Mutations in a nanobody designed against ribose-5-phosphate isomerase

The target is ribose-5-phosphate isomerase from a Planctomycetota bacterium: MEPGAIATPLAREEARRRGIHLDEGGGGSAGRRLTIAVASDHGGFTLKGQLLARLAESGHAAIDLGPRDANPVDYPDYAIAVAEAVAGGRVDLGVCIDGAGIGSTIAANKVPGVRAAMCHTTQLAANAREHNFANVLTLGGGLDENEAAEVLRVFLAPPEGACRHERRVAKIADAERRYTSQGRPVQRVLPRKEP

The starting nanobody, numbered sequentially along its chain, is: QVQLVESGGGVVQAGGSLRLSCAASGSFFWIYDMAWYRQAPGNVRRLVAAIHLFADITNYEDSVRGRFTISRDNAENTVSLQMNSLKPEDTAIYYCNVRYVSTEVVRFQESWGQGTQVTVSS

Folding the sequences together gives this model.
Amino acid sequence: MEPGAIATPLAREEARRRGIHLDEGGGGSAGRRLTIAVASDHGGFTLKGQLLARLAESGHAAIDLGPRDANPVDYPDYAIAVAEAVAGGRVDLGVCIDGAGIGSTIAANKVPGVRAAMCHTTQLAANAREHNFANVLTLGGGLDENEAAEVLRVFLAPPEGACRHERRVAKIADAERRYTSQGRPVQRVLPRKEP
Amino acid sequence: QVQLVESGGGVVQAGGSLRLSCAASGSFFWIYDMAWYRQAPGNVRRLVAAIHLFADITNYEDSVRGRFTISRDNAENTVSLQMNSLKPEDTAIYYCNVRYVSTEVVRFQESWGQGTQVTVSS
């Protein structure tokens, strides 16, 4: 791995499995540089571009999952793409931007292992990380760039005191496992009036 | 590094069809976005169609919607563009583009193909 590179969660996991030490730089008291998947719908396209630039300036690796232009798209597609990148260990955290952030939160939370939170204030972003171990931030595309950047900065910061919340968050994971392992809605129920 | 090999270009009459193909090879964690661009003489290169890692997520330029279909084969890291009902205005050099995460650096990286000519005669 080249000096100064930012390892993905999958790369770190493989190195740990092999007993290989990774030198990622910036790992001292300044905190670790992160890999972040970012996507939007058309309503979030401009803000997505602005936040990608801010992330690049901060030394984090931001991966733009699309769309590539501002033509209309369906927000769940992009929210799910970010969620899958996070759940699969391809990035550390995700960011989704749509009109209000609500739909993307709903869609992302359908992906097992994802805890998406809509955070329009730094207080909400801190809570999402510290109390809930959120791993996907969602935003509305109309949020001011400076406000969104500050929310993002707080969301990316290492959570403080997170250990005391592990028990409660584990209940969310338990529920997820219970309902995911029960299968899918693939079987249609026959009409009751059928012979 | 990711290398791209494009194929399928050529000359066709208006109303005809062509299928472009682009195979990606090399060193990467994953390719998360594959696209076709085109450049007509004297114009800038413009997006034609894009397909995300999850095969059902696609974008199309308005002028090709309903006529062109982008698809990908993740096992072979290949993207294809089926072009139907071709018009002379579709004449351009078509370029394959991939966005990927390298094994050395986790950041936005792109590779471009060399381009393949598509010529639609009336």

All structures and binding effects described here are computed predictions, not measurements.

Trial 1 mutates the nanobody from Y to R at position 32, in CDR1, where the tyrosine rests against target I63 and L65. Predicted binding is weaker than for the starting design, which remains the baseline. No reliable bound structure emerges, and a charged side chain probably suits these nonpolar residues poorly.

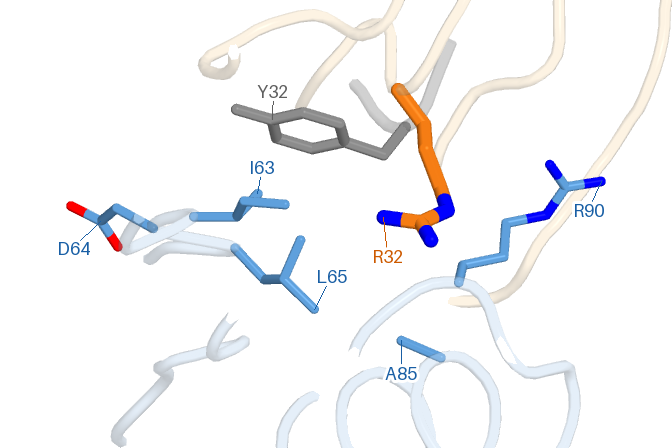
Y to R at position 32 near target I63, D64 and L65, with the old side chain gray, the new one orange and target residues blue. Here and below, any dashes link polar atoms that lie close in one sampled model; a bond that most other predictions lack is treated as absent in the text.

Trial 2 changes F to W at position 54, a CDR2 residue lying against target A81 and E84. Computed binding goes up, and the variant becomes the baseline. The tryptophan contacts target L65, A85 and R90, so its larger ring likely covers this partly nonpolar patch better. Elsewhere, binder R99 gains a salt bridge to target D64, while binder W30 loses contact with L65.

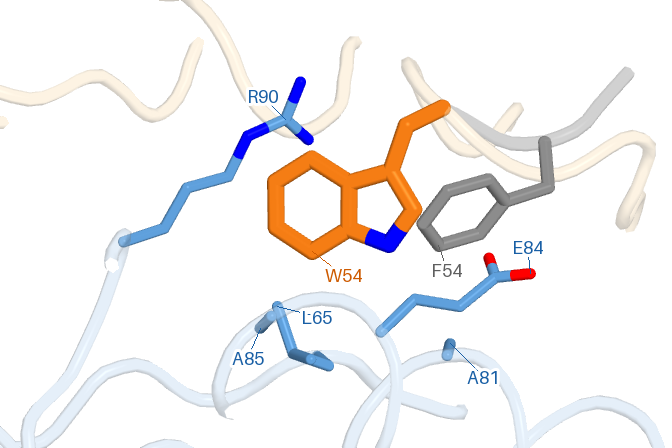
F to W at position 54, with target L65, A81, E84, A85 and R90.

Trial 3 combines F to M at position 29 with R to E at position 99. F29 touches target L10, while R99, in CDR3, pairs with target D64 and lies against the like-charged R68. The variant ranks far lower and is discarded. Its placement on the target is uncertain. Glutamate may repel D64, but the two mutations' effects cannot be separated.

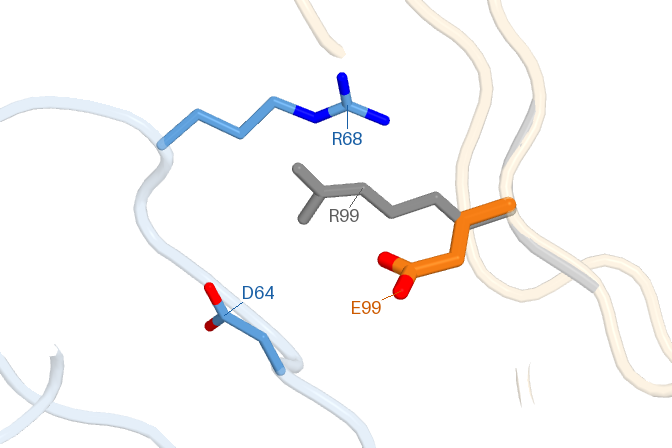
R to E at position 99, overlaid on the baseline pose, with target D64 and R68.

Trial 4 changes only R to N at position 99, replacing the partner of target D64. Predicted binding is much weaker, so arginine stays. No dependable complex is modelled. Asparagine is short and neutral, which suggests that the salt bridge is worth more than relief from the nearby positive charge of R68.

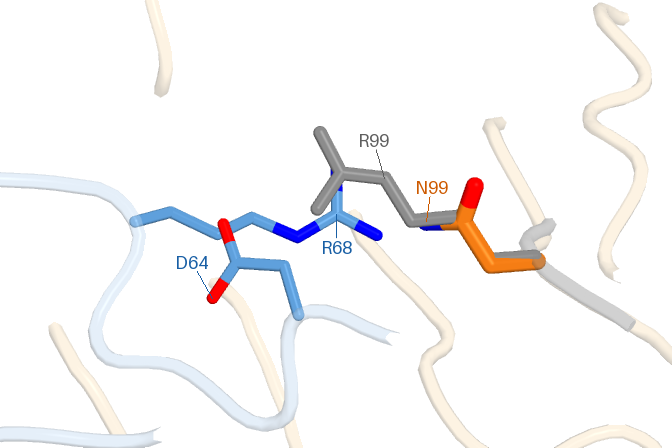
R to N at position 99, overlaid on the baseline pose, with target D64 and R68.

In trial 5, the CDR1 residue touching target L10 goes from F to Y at position 29. The mutation is predicted to be harmless, but offers no clear gain and is not kept. The nanobody shifts, the tyrosine meets target A11, and binder V106 loses contact with target T35.

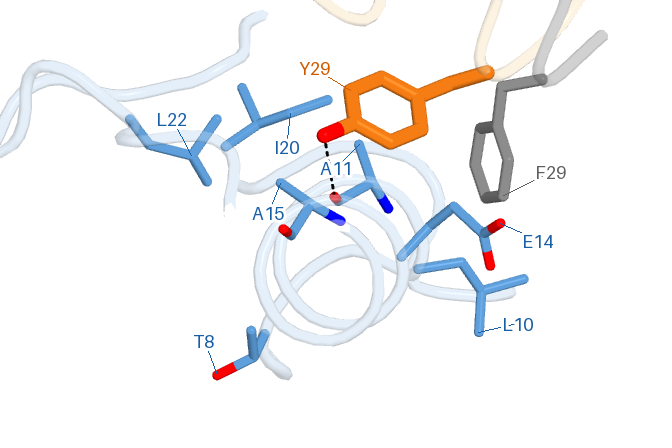
F to Y at position 29, with target residues including L10, A11 and E14.

Trial 6 changes V to F at position 105, where CDR3 contacts target M1 and A5. Computed binding is about the same, and the baseline stands. The phenylalanine touches only A5, so the extra bulk apparently finds little to grip near the target's N terminus.

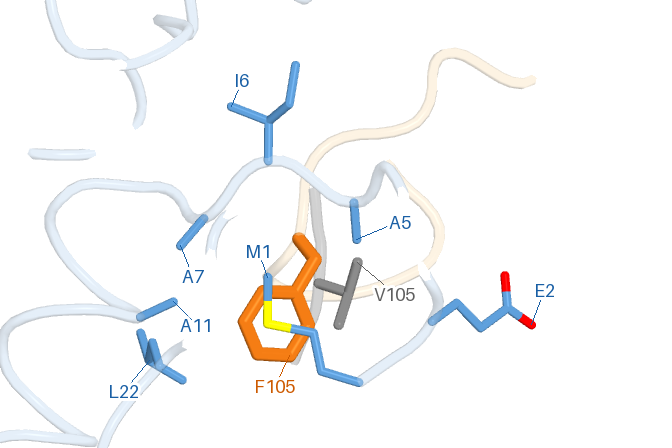
V to F at position 105, with target residues including M1 and A5.

Trial 7 tests F to W at position 29, again replacing the ring on target L10. The variant ranks about level with the baseline, which is retained. The tryptophan lies against target A11 and E14. This site seems to accept any of the three aromatic residues without much preference.

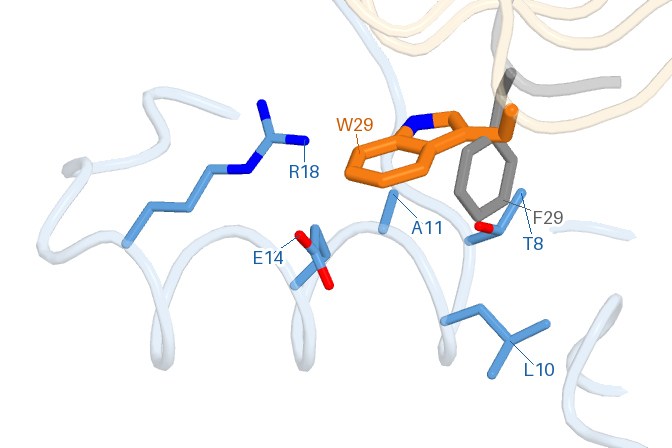
F to W at position 29, with target residues including L10, A11 and E14.

Trial 8 changes I to N at position 57, a CDR2 residue nestled against target D77 and Y78. The result is a far poorer predicted binder and is dropped. It has no trustworthy docked structure. Asparagine is similar in size but polar, and probably cannot replace the nonpolar contact with the Y78 ring.

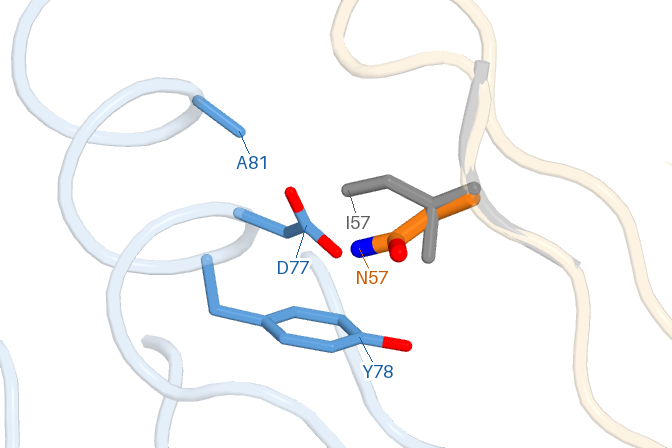
I to N at position 57, overlaid on the baseline pose, with target D77, Y78 and A81.

Trial 9 changes A to G at position 55, where the alanine only grazes target A81. Computed binding goes down sharply, and alanine is kept. The binding mode becomes uncertain. So slight a contact does not explain the loss, although glycine might loosen the loop carrying binder W54 and I57.

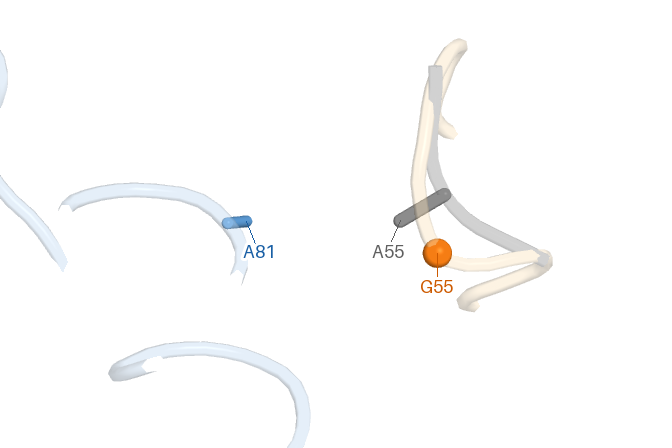
A to G at position 55, overlaid on the baseline pose, with target A81.

Trial 10 changes W to K at position 54, where the ring covers target L65, A85 and R90. This is predicted to be very harmful, so tryptophan remains. The variant cannot be placed with confidence. Lysine lacks a broad nonpolar face and may also be repelled by R90.

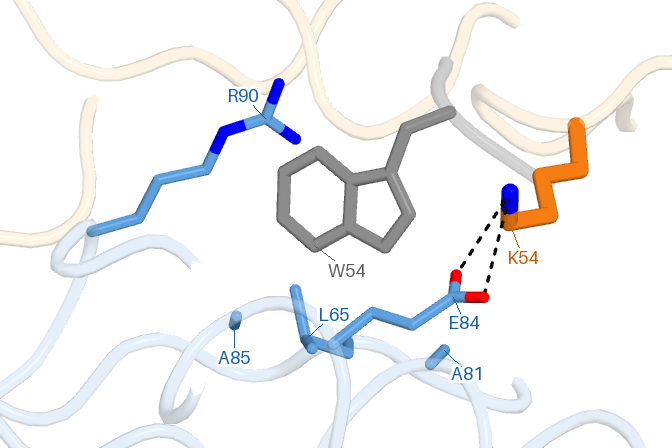
W to K at position 54, with target residues including L65, A85 and R90.

In trial 11, the residue on target I63 and L65 goes from Y to K at position 32. The variant ranks much lower and is set aside. As with arginine, no reliable complex appears, consistent with this nonpolar surface disfavoring a flexible, charged side chain.

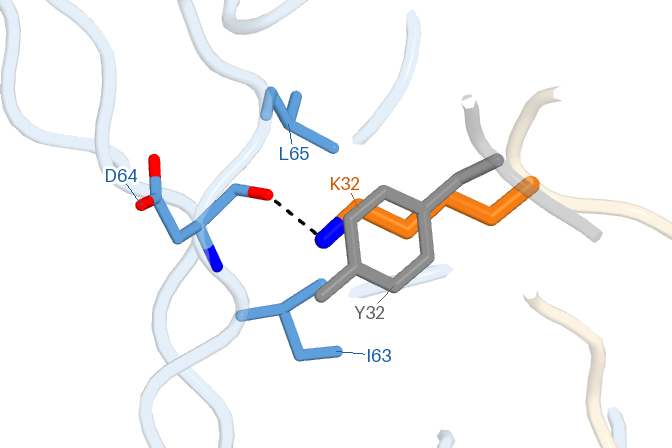
Y to K at position 32, with target I63, D64 and L65.

Trial 12 combines W to E at position 30 with H to N at position 52. W30 leans on target R90, and H52 touches target L65 and hydrogen-bonds to its backbone. Predicted binding is much stronger, and both mutations enter the baseline. E30 forms a salt bridge with R90, while the smaller N52 keeps the backbone hydrogen bond. The charge pair is a plausible contributor, but neither mutation is tested alone.

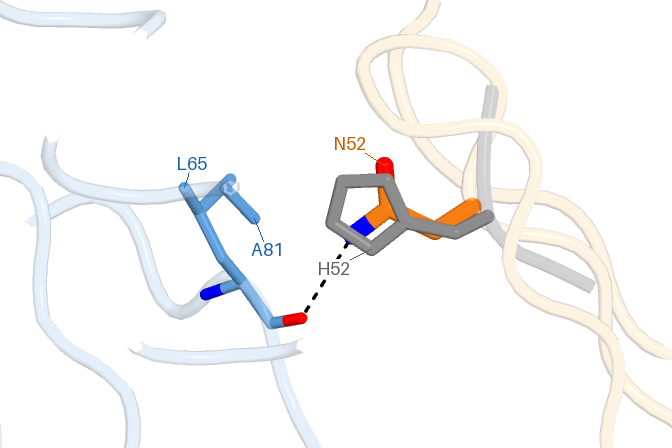
H to N at position 52, with target L65 and A81.

Trial 13 pairs Y to L at position 32 with V to P at position 106. Y32 covers target I63 and L65, and V106 now contacts target I6, A7 and T35. The variant is a poorer predicted binder and is not adopted. The nanobody shifts, with L32 touching only I63 and P106 meeting target A11. Binder W54 gains contact with target V91, and binder R99 bonds to the D64 backbone. These gains seem not to offset the lost packing, and either mutation could be responsible.

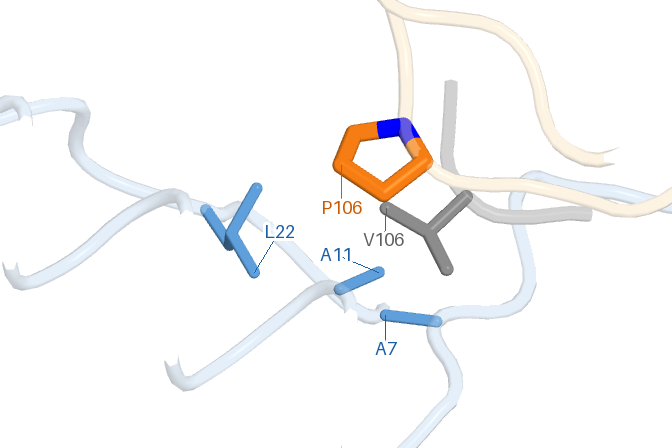
V to P at position 106, with the old binder overlaid on the new pose and target A7, A11 and L22 shown.

Trial 14 changes I to V at position 57, beside target D77 and Y78. Computed binding goes down, so isoleucine stays. Valine touches the same residues but is one carbon smaller and probably fits less snugly. Together with the asparagine result, this suggests that both size and nonpolar character matter.

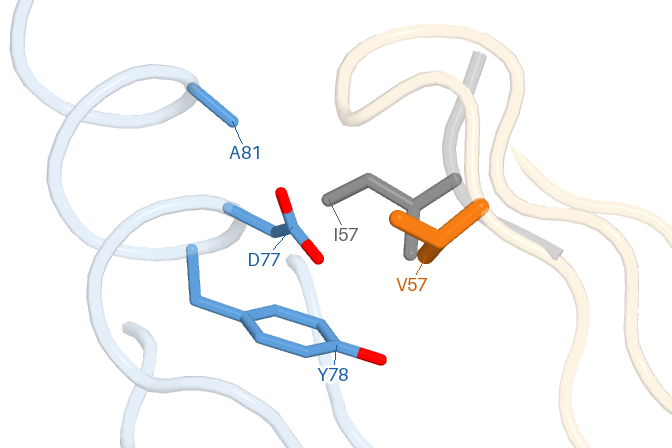
I to V at position 57, with target D77, Y78 and A81.

Trial 15 changes D to W at position 33, where the CDR1 aspartate forms a salt bridge with target R68. The variant ranks far below the baseline and is discarded. No convincing complex is obtained. Tryptophan removes the countercharge and may crowd the binder residues around R68.

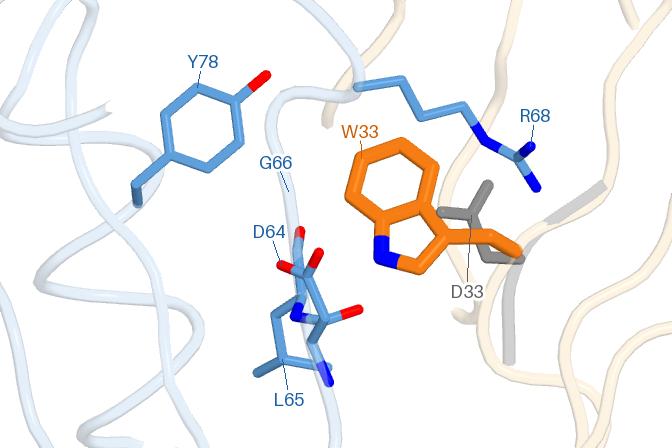
D to W at position 33, overlaid on the baseline pose, with target residues including D64, L65 and R68.

Trial 16 combines D to Y at position 33 with F to A at position 108. D33 pairs with target R68, while F108, in CDR3, only brushes target A62, I63 and D64. Predicted binding is far weaker, and neither mutation is kept. The docking is again uncertain. Losing the salt bridge could suffice, given the preceding trial, but alanine's effect is unknown.

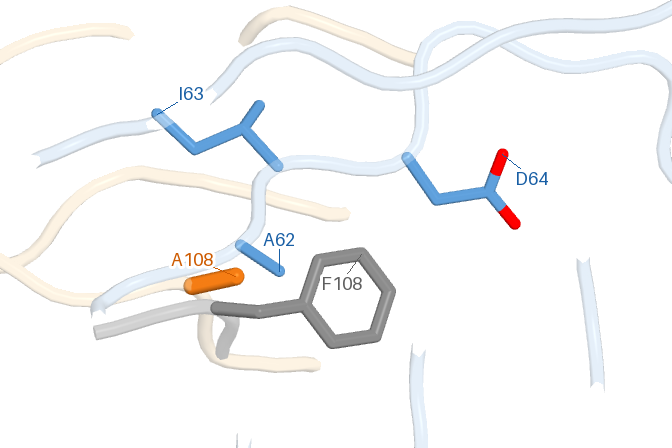
F to A at position 108, overlaid on the baseline pose, with target A62, I63 and D64.

Trial 17 changes W to Q at position 54, where the ring now contacts target I63, L65, A85 and R90. The mutation is predicted to be strongly harmful, and the baseline is unchanged. No bound arrangement is well supported. Neutral glutamine fares poorly just as lysine does, pointing to loss of the aromatic surface as the likely shared cause.

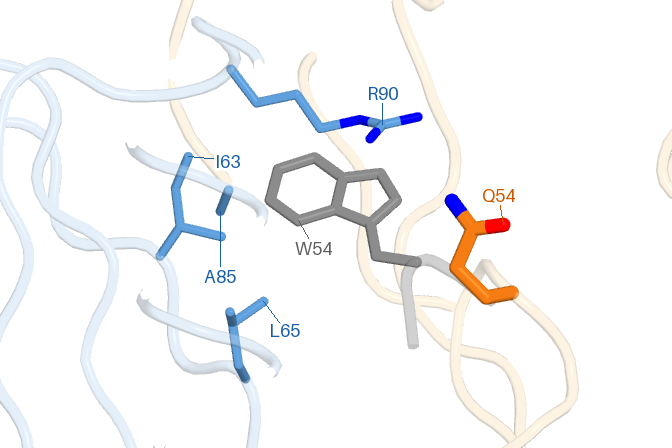
W to Q at position 54, with target I63, L65, A85 and R90.

Trial 18 changes F to T at position 108, which lightly touches target A62, I63 and D64. The variant ranks higher and becomes the baseline. The nanobody shifts, and T108 hydrogen-bonds backbone to backbone with A62 and also bonds to the D64 backbone. Binder Y32 gains a hydrogen bond to the D64 backbone and binder R107 meets target A61, while binder A55 leaves A81. Threonine, smaller and suited to extended backbones, probably lets CDR3 settle along this target strand.

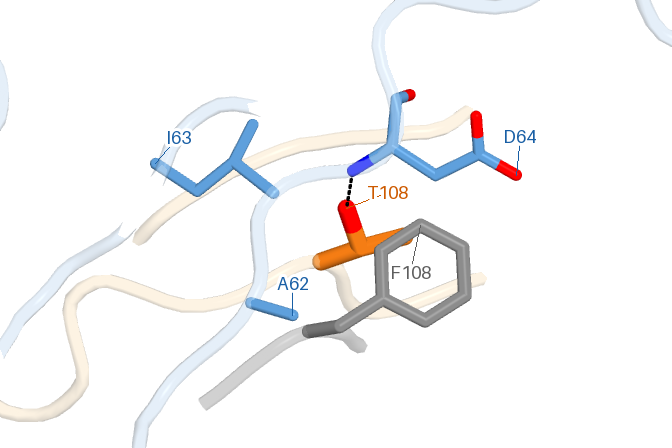
F to T at position 108, with target A62, I63 and D64.

The best design, a far better predicted binder than the start and one with a confidently modelled interface, carries E30, N52, W54 and T108: QVQLVESGGGVVQAGGSLRLSCAASGSFFEIYDMAWYRQAPGNVRRLVAAINLWADITNYEDSVRGRFTISRDNAENTVSLQMNSLKPEDTAIYYCNVRYVSTEVVRTQESWGQGTQVTVSS

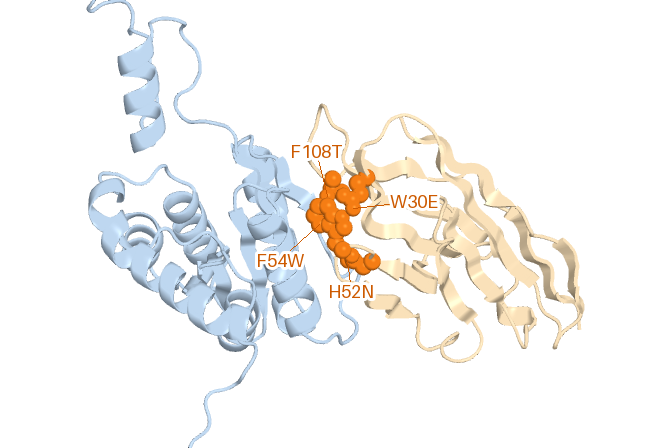
The final complex, with the target pale blue, the binder pale orange and side chains that differ from the start as orange spheres.

Against this target, the predictions favor matched charges around well-fitted nonpolar contacts. Binder D33 pairs with target R68, supported by hydrogen bonds from binder Y37 and N97, and binder R99 pairs with target D64. Binder E30 at target R90 and N52 at the L65 backbone are favored as a pair. The nonpolar sites prefer tyrosine at binder position 32 and tryptophan at 54 over target I63 and L65, with isoleucine at 57 against target Y78. A small polar threonine at 108 suits the target strand from A62 to D64.

The predictions argue against positive charges at 32, polar or charged replacements at 54, smaller or polar residues at 57, glycine at 55, and giving up the charge at 33 or 99. Larger aromatic side chains at 29 and 105 bring no clear predicted benefit.